Student: The target is the ribonuclease P protein component: MNQVIRNTLGKNEILRGRKQIAGLFASGKSFRRGILRILYTSVNRRDDDTLQDAAQVLFVVSKRAVPRATRRNRIRRLMREAYRHEKSSAVACARSLARKSGKSLCMALIYTGRTGSALSVDMLRKEINGLLEDVIRNLDAENDQDCRNAESP

The starting minibinder is: SEVEFDMNKDDIIEFLIIYIEYLEEELKRVDKEIKKGKGKKEAKALAKKRKELVKLLREAKKKLRKYEKQQ

Co-folded model of the target and the binder:
């Protein structure tokens, strides 16, 4: 029986591993939609990573785009809110990948927009949804599988 | 939607700058935690974390300078 993917964002869904983050910024693949970019990669799961979710995400706001720290913190919170509502298909895809190949999905969502833009959770949700669909599509191609049509063993 | 499959030189520089900013914020957070005067176990873990962040930051800055010199 599969667990329902909730729209909460647990601590085990936040990317914190310094090696994974370094690798992500060094050689991750990217997509861009409007004011957001995403970096992503899949990595082999370690035996001691069983408490981490198959999909892990980091929220980053460009300091050059948004110089004030308090505004960066608010934008990070808005991105986190938007992601937790849009994440379900990407999390399902990542869990399928983990079961079949032992890999985790690591992501960074990066805000590069200007500080003067009117931001809403709804605007960010739309762009994050598109970016996550781009990632799913590319993961399917890279792993020679179809996450939507995959049958459970 | 705009798809960026391969990282060109400008993308590499941009992501390096963002990564450096991320590392600098993490280092500030660790330094604040050290100042709070934690127990011996926590202080040792924070010192190890700090050392790792400094090493990663130095390496990222060195890589950025290499790309900037190619112009």
């Amino acid at each position: 029986m599969n667990q329902v993917i909730r729209n909460t964002l647990g601590k085990n869904e936040i990317l914190r591993g310094r090696k994974q983050i370094a690798g992500l910024f060094a050689s991750g693949k990217s997509f861009r939609r409007g004011i957001l970019r995403i970096l992503y990669t899949s990595v082999n799961r370690r035996d001691d990573d069983t408490l981490q979710d198959a999909a892990q995400v980091l929220f980053v706001v460009s300091k050059r785009a948004v110089p004030r720290a308090t505004r960066r913190n608010r934008i990070r919170r808005l991105m986190r809110e938007a992601y937790r509502h849009e994440k379900s298909s990407a999390v399902a895809c990542a869990r399928s990948l983990a079961r079949k190949s032992g890999k985790s999905l690591c992501m960074a969502l990066i805000y590069t927009g200007r500080t003067g833009s009117a931001l809403s959770v709804d605007m960010l949700r739309k762009e994050i949804n598109g970016l996550l669909e781009d990632v799913i599509r590319n993961l399917d191609a890279e792993n020679d599988q179809d996450c939507r049509n995959a049958e459970s063993p | 939607s705009e798809v960026e499959f391969d990282m060109n030189k400008d993308d590499i520089i941009e992501f390096l700058i963002i990564y450096i900013e991320y590392l600098e914020e993490e280092l500030k957070r660790v330094d604040k935690e050290i100042k709070k005067g934690k127990g011996k176990k926590e202080a040792k873990a924070l010192a190890k974390k700090r050392k790792e962040l400094v090493k990663l930051l130095r390496e990222a800055k060195k890589k950025l300078r290499k790309y900037e010199k190619q112009q």

All structures and effects on binding here are computed predictions, not measurements.

What does E21P+K63A do?

Tutor: It gives a large predicted loss. Binder Glu21 had hydrogen-bonded to the backbone of target Lys63, while the binder's own Lys63 only grazed the target. Proline may disrupt the first helix, but this candidate cannot be placed reliably, so its contacts are unknown.

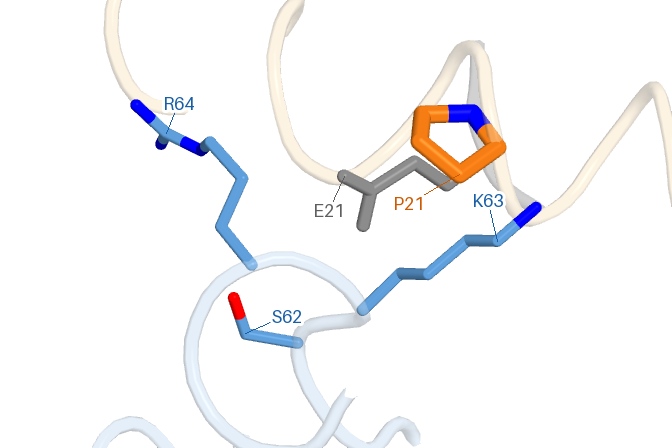
E21P overlaid on the earlier pose, with the old side chain gray, the new orange, and target Ser62, Lys63 and Arg64 blue. Here and below, any dashes link polar atoms that lie close in one sampled model; only those that persist from model to model count as bonds in the text.

Student: And D11Q+K63I?

Tutor: Predicted binding is much weaker. The binder shifts, its Ile63 meeting target Ile21 and Ala22, and its positions 11 and 14 lose their salt bridges to target Arg37. The new hydrophobic contacts apparently cannot compensate.

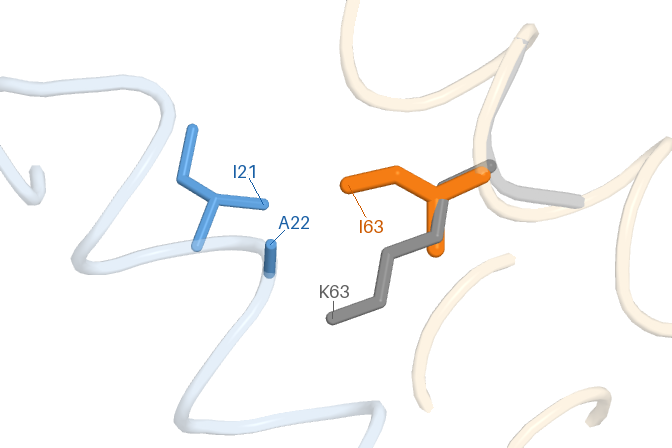
K63I near target Ile21 and Ala22, with the old binder overlaid on the new pose.

Student: What about E4Q+K49N+E52D+K63F?

Tutor: The prediction is essentially unchanged, so the starting design remains the incumbent. Salt bridges to target Arg18, Arg32 and Arg37 disappear, perhaps offset by removing binder Lys49's positive charge beside that same Arg18.

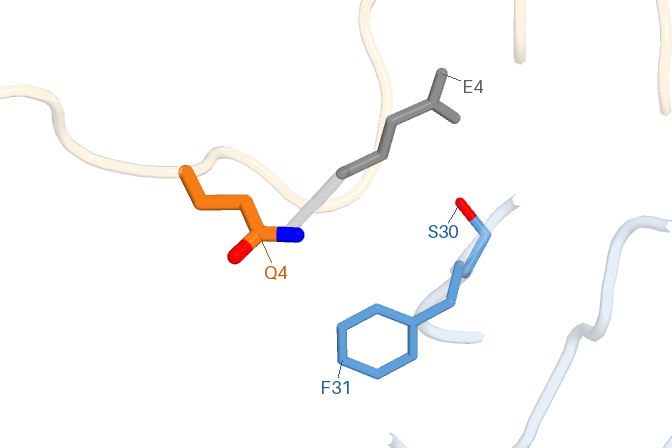
E4Q near target Ser30 and Phe31, with the old binder overlaid on the new pose.

Student: How does E4G+F5G fare?

Tutor: It is predicted to strengthen binding and becomes the incumbent. Binder Glu4 had paired with target Arg32 and Arg37, and binder Phe5 lay against target Phe31; the glycines only skim that strand. These contacts don't explain the gain, though a more flexible loop might.

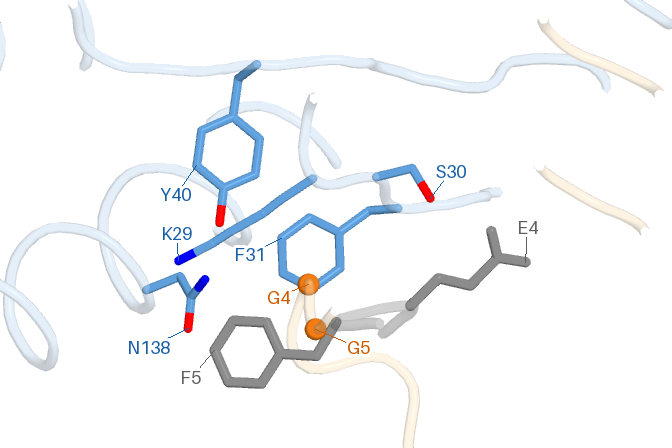
E4G+F5G near target Lys29, Ser30 and Phe31, with the old binder overlaid on the new pose.

Student: What of F15I+E21Y+E25M+L53G?

Tutor: It is computed to be strongly unfavorable. At binder position 15, the smaller isoleucine reaches target Phe25 but loses Ser30 and Ile110. Binder Tyr21 trades backbone hydrogen bonds for one to target Arg72, and binder Met25 forfeits salt bridges to target Arg72 and Arg76. Glycine may also loosen the second helix. No single cause is isolated.

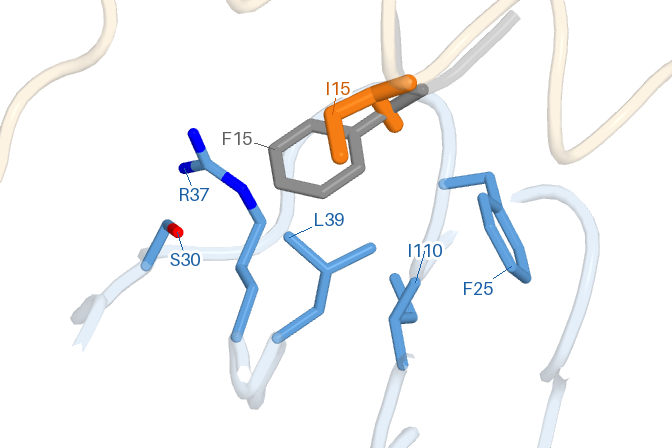
F15I among target Phe25, Ser30, Arg37, Leu39 and Ile110.

Student: And V3N+M7Q?

Tutor: A predicted gain makes this the incumbent. Binder Met7 rested against target Ala26 and Ser27; glutamine instead hydrogen-bonds to the backbone of target Phe25 and Gly28. An amide plausibly suits that exposed backbone, though binder Asn3, still peripheral, could contribute.

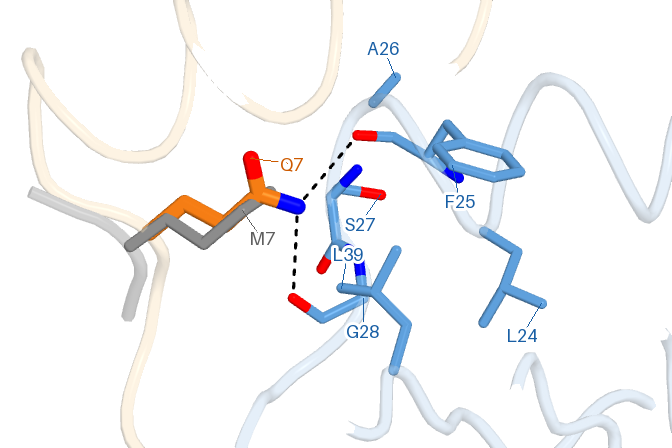
M7Q beside target Phe25, Ala26, Ser27 and Gly28.

Student: What does G5Q+L56Y do?

Tutor: Predicted binding holds level, and the incumbent stays. Binder Gln5 makes a backbone hydrogen bond with target Ser30, and binder Tyr56 extends to target Ala22. Losing the salt bridge from binder Glu52 to target Arg18 may cancel these additions.

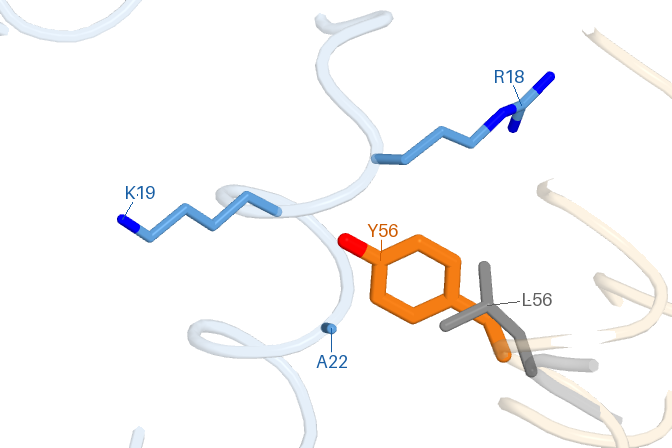
L56Y beside target Arg18, Lys19 and Ala22.

Student: How about E2N+L16T+I18L+K49A?

Tutor: This candidate is expected to enhance affinity and becomes the incumbent. Binder position 2 leaves target Phe31 to hydrogen-bond with Ser30 and Arg37. Binder Leu18 exchanges target Phe25 for Ser62 while keeping Ile110, and binder Thr16 makes no lasting contact. Binder Ala49 removes a positive charge near target Arg18. Added hydrogen bonds and reduced repulsion may both help.

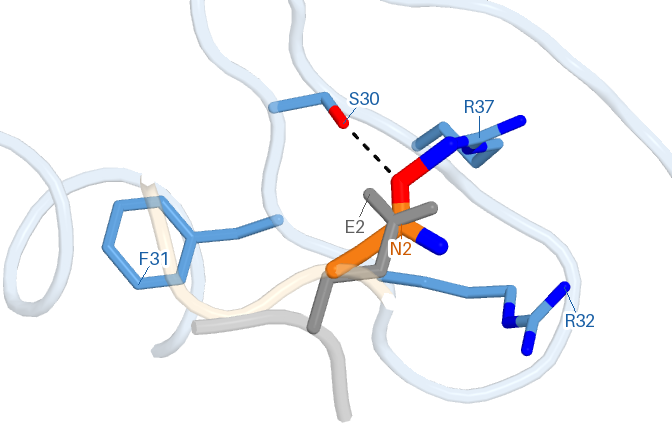
E2N beside target Ser30, Phe31, Arg32 and Arg37.

Student: And Y19H+L56Y?

Tutor: It is computed to be neutral and is not kept. The binder's smaller His19 loses target Ile21 but retains Ala22 and Phe25, while binder Tyr56 again adds target Ala22.

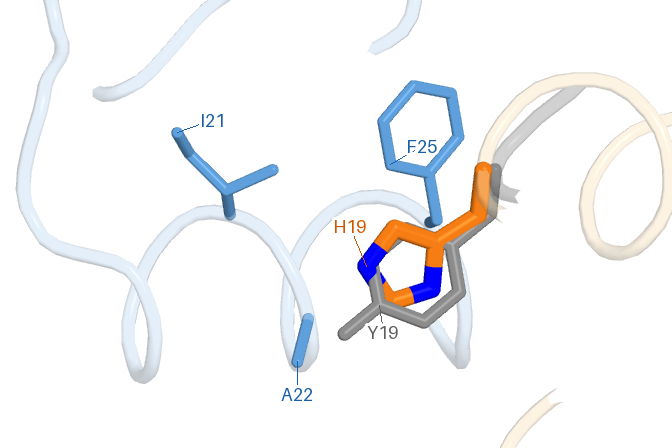
Y19H beside target Ile21, Ala22 and Phe25.

Student: What happens with D6N+E21P+E52Q+L53I?

Tutor: It is predicted to weaken binding greatly. Binder Pro21 loses the hydrogen bond to target Lys63, and binder Gln52 replaces a salt bridge to target Arg18 with a hydrogen bond. The other edited positions keep their contacts. Proline lacks the backbone hydrogen a helix needs, and both candidates carrying it fare badly, making it the leading suspect.

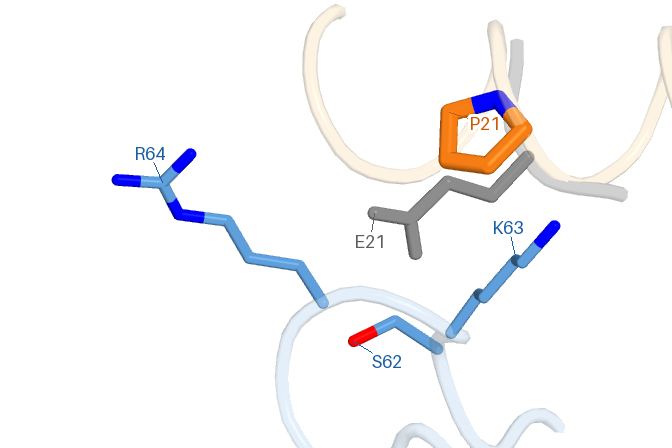
E21P beside target Ser62, Lys63 and Arg64.

Student: And Y19H+E21D?

Tutor: Predicted binding is about the same, so the incumbent stands. Binder His19 again loses target Ile21, while binder Asp21 keeps the hydrogen bond to target Lys63's backbone. A shorter acid appears sufficient there.

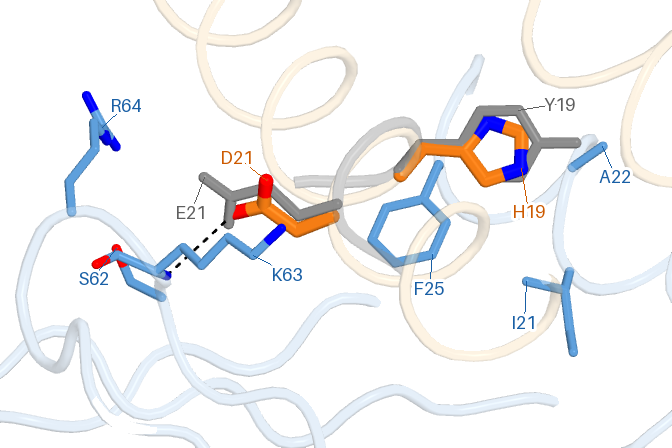
Y19H+E21D with target Ile21, Phe25 and Lys63.

Student: What about K36A+L56Y?

Tutor: Expected affinity hardly moves, and neither edit is kept. Binder position 36 has no stable target contact either way, and binder Tyr56's added reach to target Ala22 brings no evident benefit.

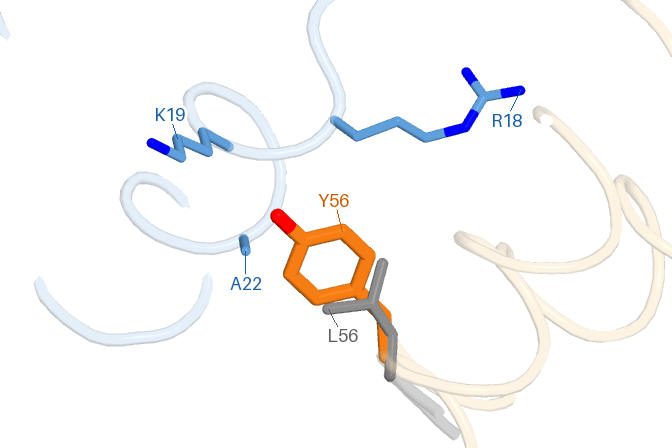
L56Y near target Arg18, Lys19 and Ala22.

Student: How does Y19H+K63R fare?

Tutor: It is a predicted tie, leaving the incumbent in place. Binder Arg63 gains a hydrogen bond to target Ala26's backbone, while binder His19 gives up target Ile21. Histidine seems tolerated, although it never appears alone.

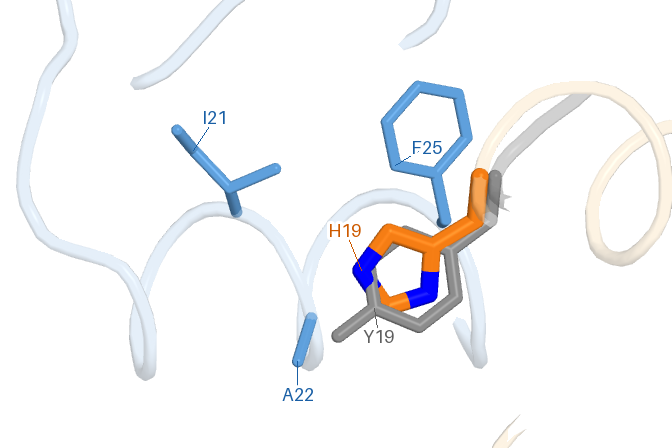
Y19H near target Ile21, Ala22 and Phe25.

Student: And N3F+Q7W?

Tutor: That is expected to reduce affinity. Binder Phe3 remains peripheral, while binder Trp7 spreads over the target from Phe25 to Gly28, plus Leu39, but loses the hydrogen bond to Phe25. Binder Asn2 and Gly4 also lose hydrogen bonds, suggesting that the bulky rings displace the loop.

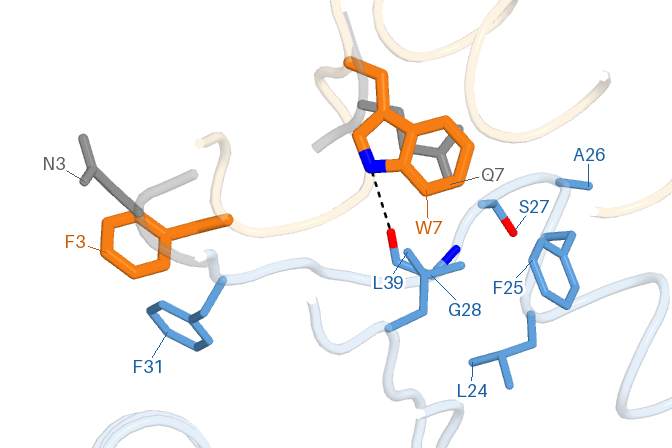
N3F+Q7W with target Phe25, Gly28, Phe31 and Leu39.

Student: What does L18F+Y19F+E25S+E52I do?

Tutor: Predicted binding is weaker. Binder Phe18 adds target Phe25 and Val60, and binder Phe19 keeps tyrosine's partners. However, removing the glutamates eliminates salt bridges to target Arg72, Arg76 and Arg18, which probably outweighs the extra packing.

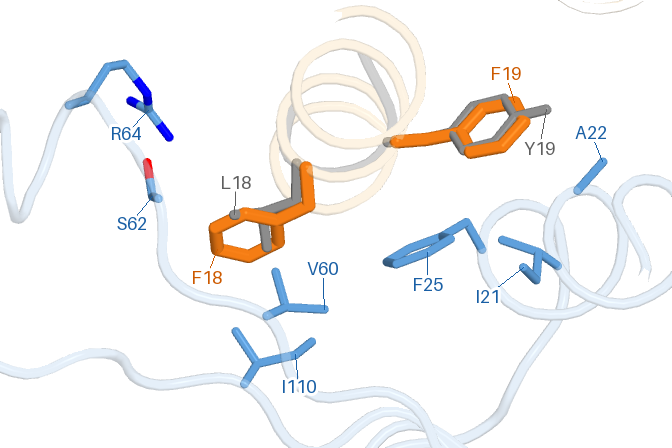
L18F+Y19F among target Ile21, Phe25, Val60 and Ile110.

Student: And N3L+E14F+Y19W+Y22F?

Tutor: It is computed to be unfavorable. Binder Phe14 trades the salt bridge to target Arg37 for contact with Ile110, and binder Phe22 loses target Leu58. The binder's Trp19 keeps its neighbors and Leu3 stays marginal, but its unedited Glu25 loses its salt bridges. Lost charge pairing is again a plausible cause.

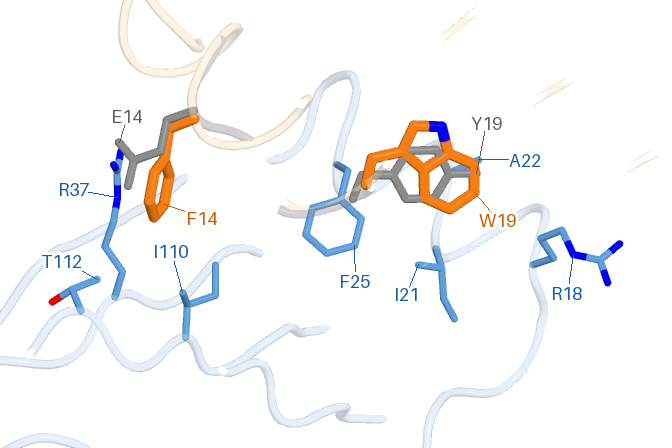
E14F+Y19W among target Ile21, Phe25, Arg37 and Ile110.

Student: Which design is best overall?

Tutor: The incumbent combining E4G+F5G, V3N+M7Q and E2N+L16T+I18L+K49A, with a confidently modelled interface and a large predicted gain over the start: SNNGGDQNKDDIIEFTILYIEYLEEELKRVDKEIKKGKGKKEAKALAKARKELVKLLREAKKKLRKYEKQQ

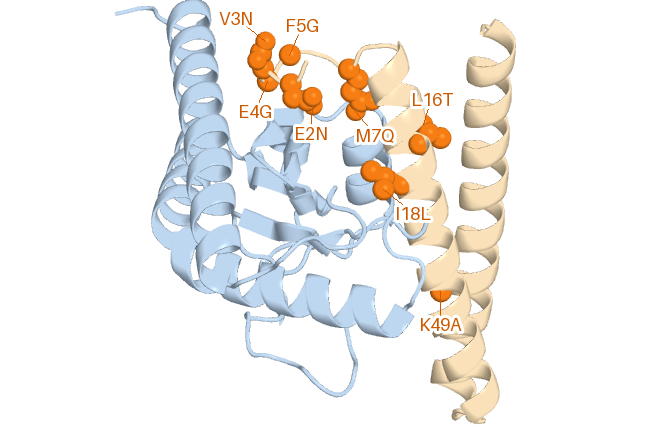
The final complex, with the target pale blue, the binder pale orange and side chains differing from the start as orange spheres.

Student: What does this target want from a binder?

Tutor: The predictions favor a hydrophobic center flanked by acids, though grouped edits leave individual contributions uncertain. The binder's Phe15, Leu18, Tyr19 and Tyr22 cover the target's Ile21, Phe25, Leu39, Leu58 and Ile110. Acids at binder positions 11 and 14 pair with target Arg37, at 25 with target Arg72 and Arg76, and at 52 with target Arg18. Either glutamate or aspartate at binder position 21 reaches target Lys63's backbone.

They also favor a flexible, polar binder loop, with Asn2, Gly4 and Gln7 supplying hydrogen bonds, and an uncharged binder position 49. They argue against proline in the first helix, bulky rings at binder positions 3 and 7 together, and sacrificing salt bridges for extra hydrophobic contact.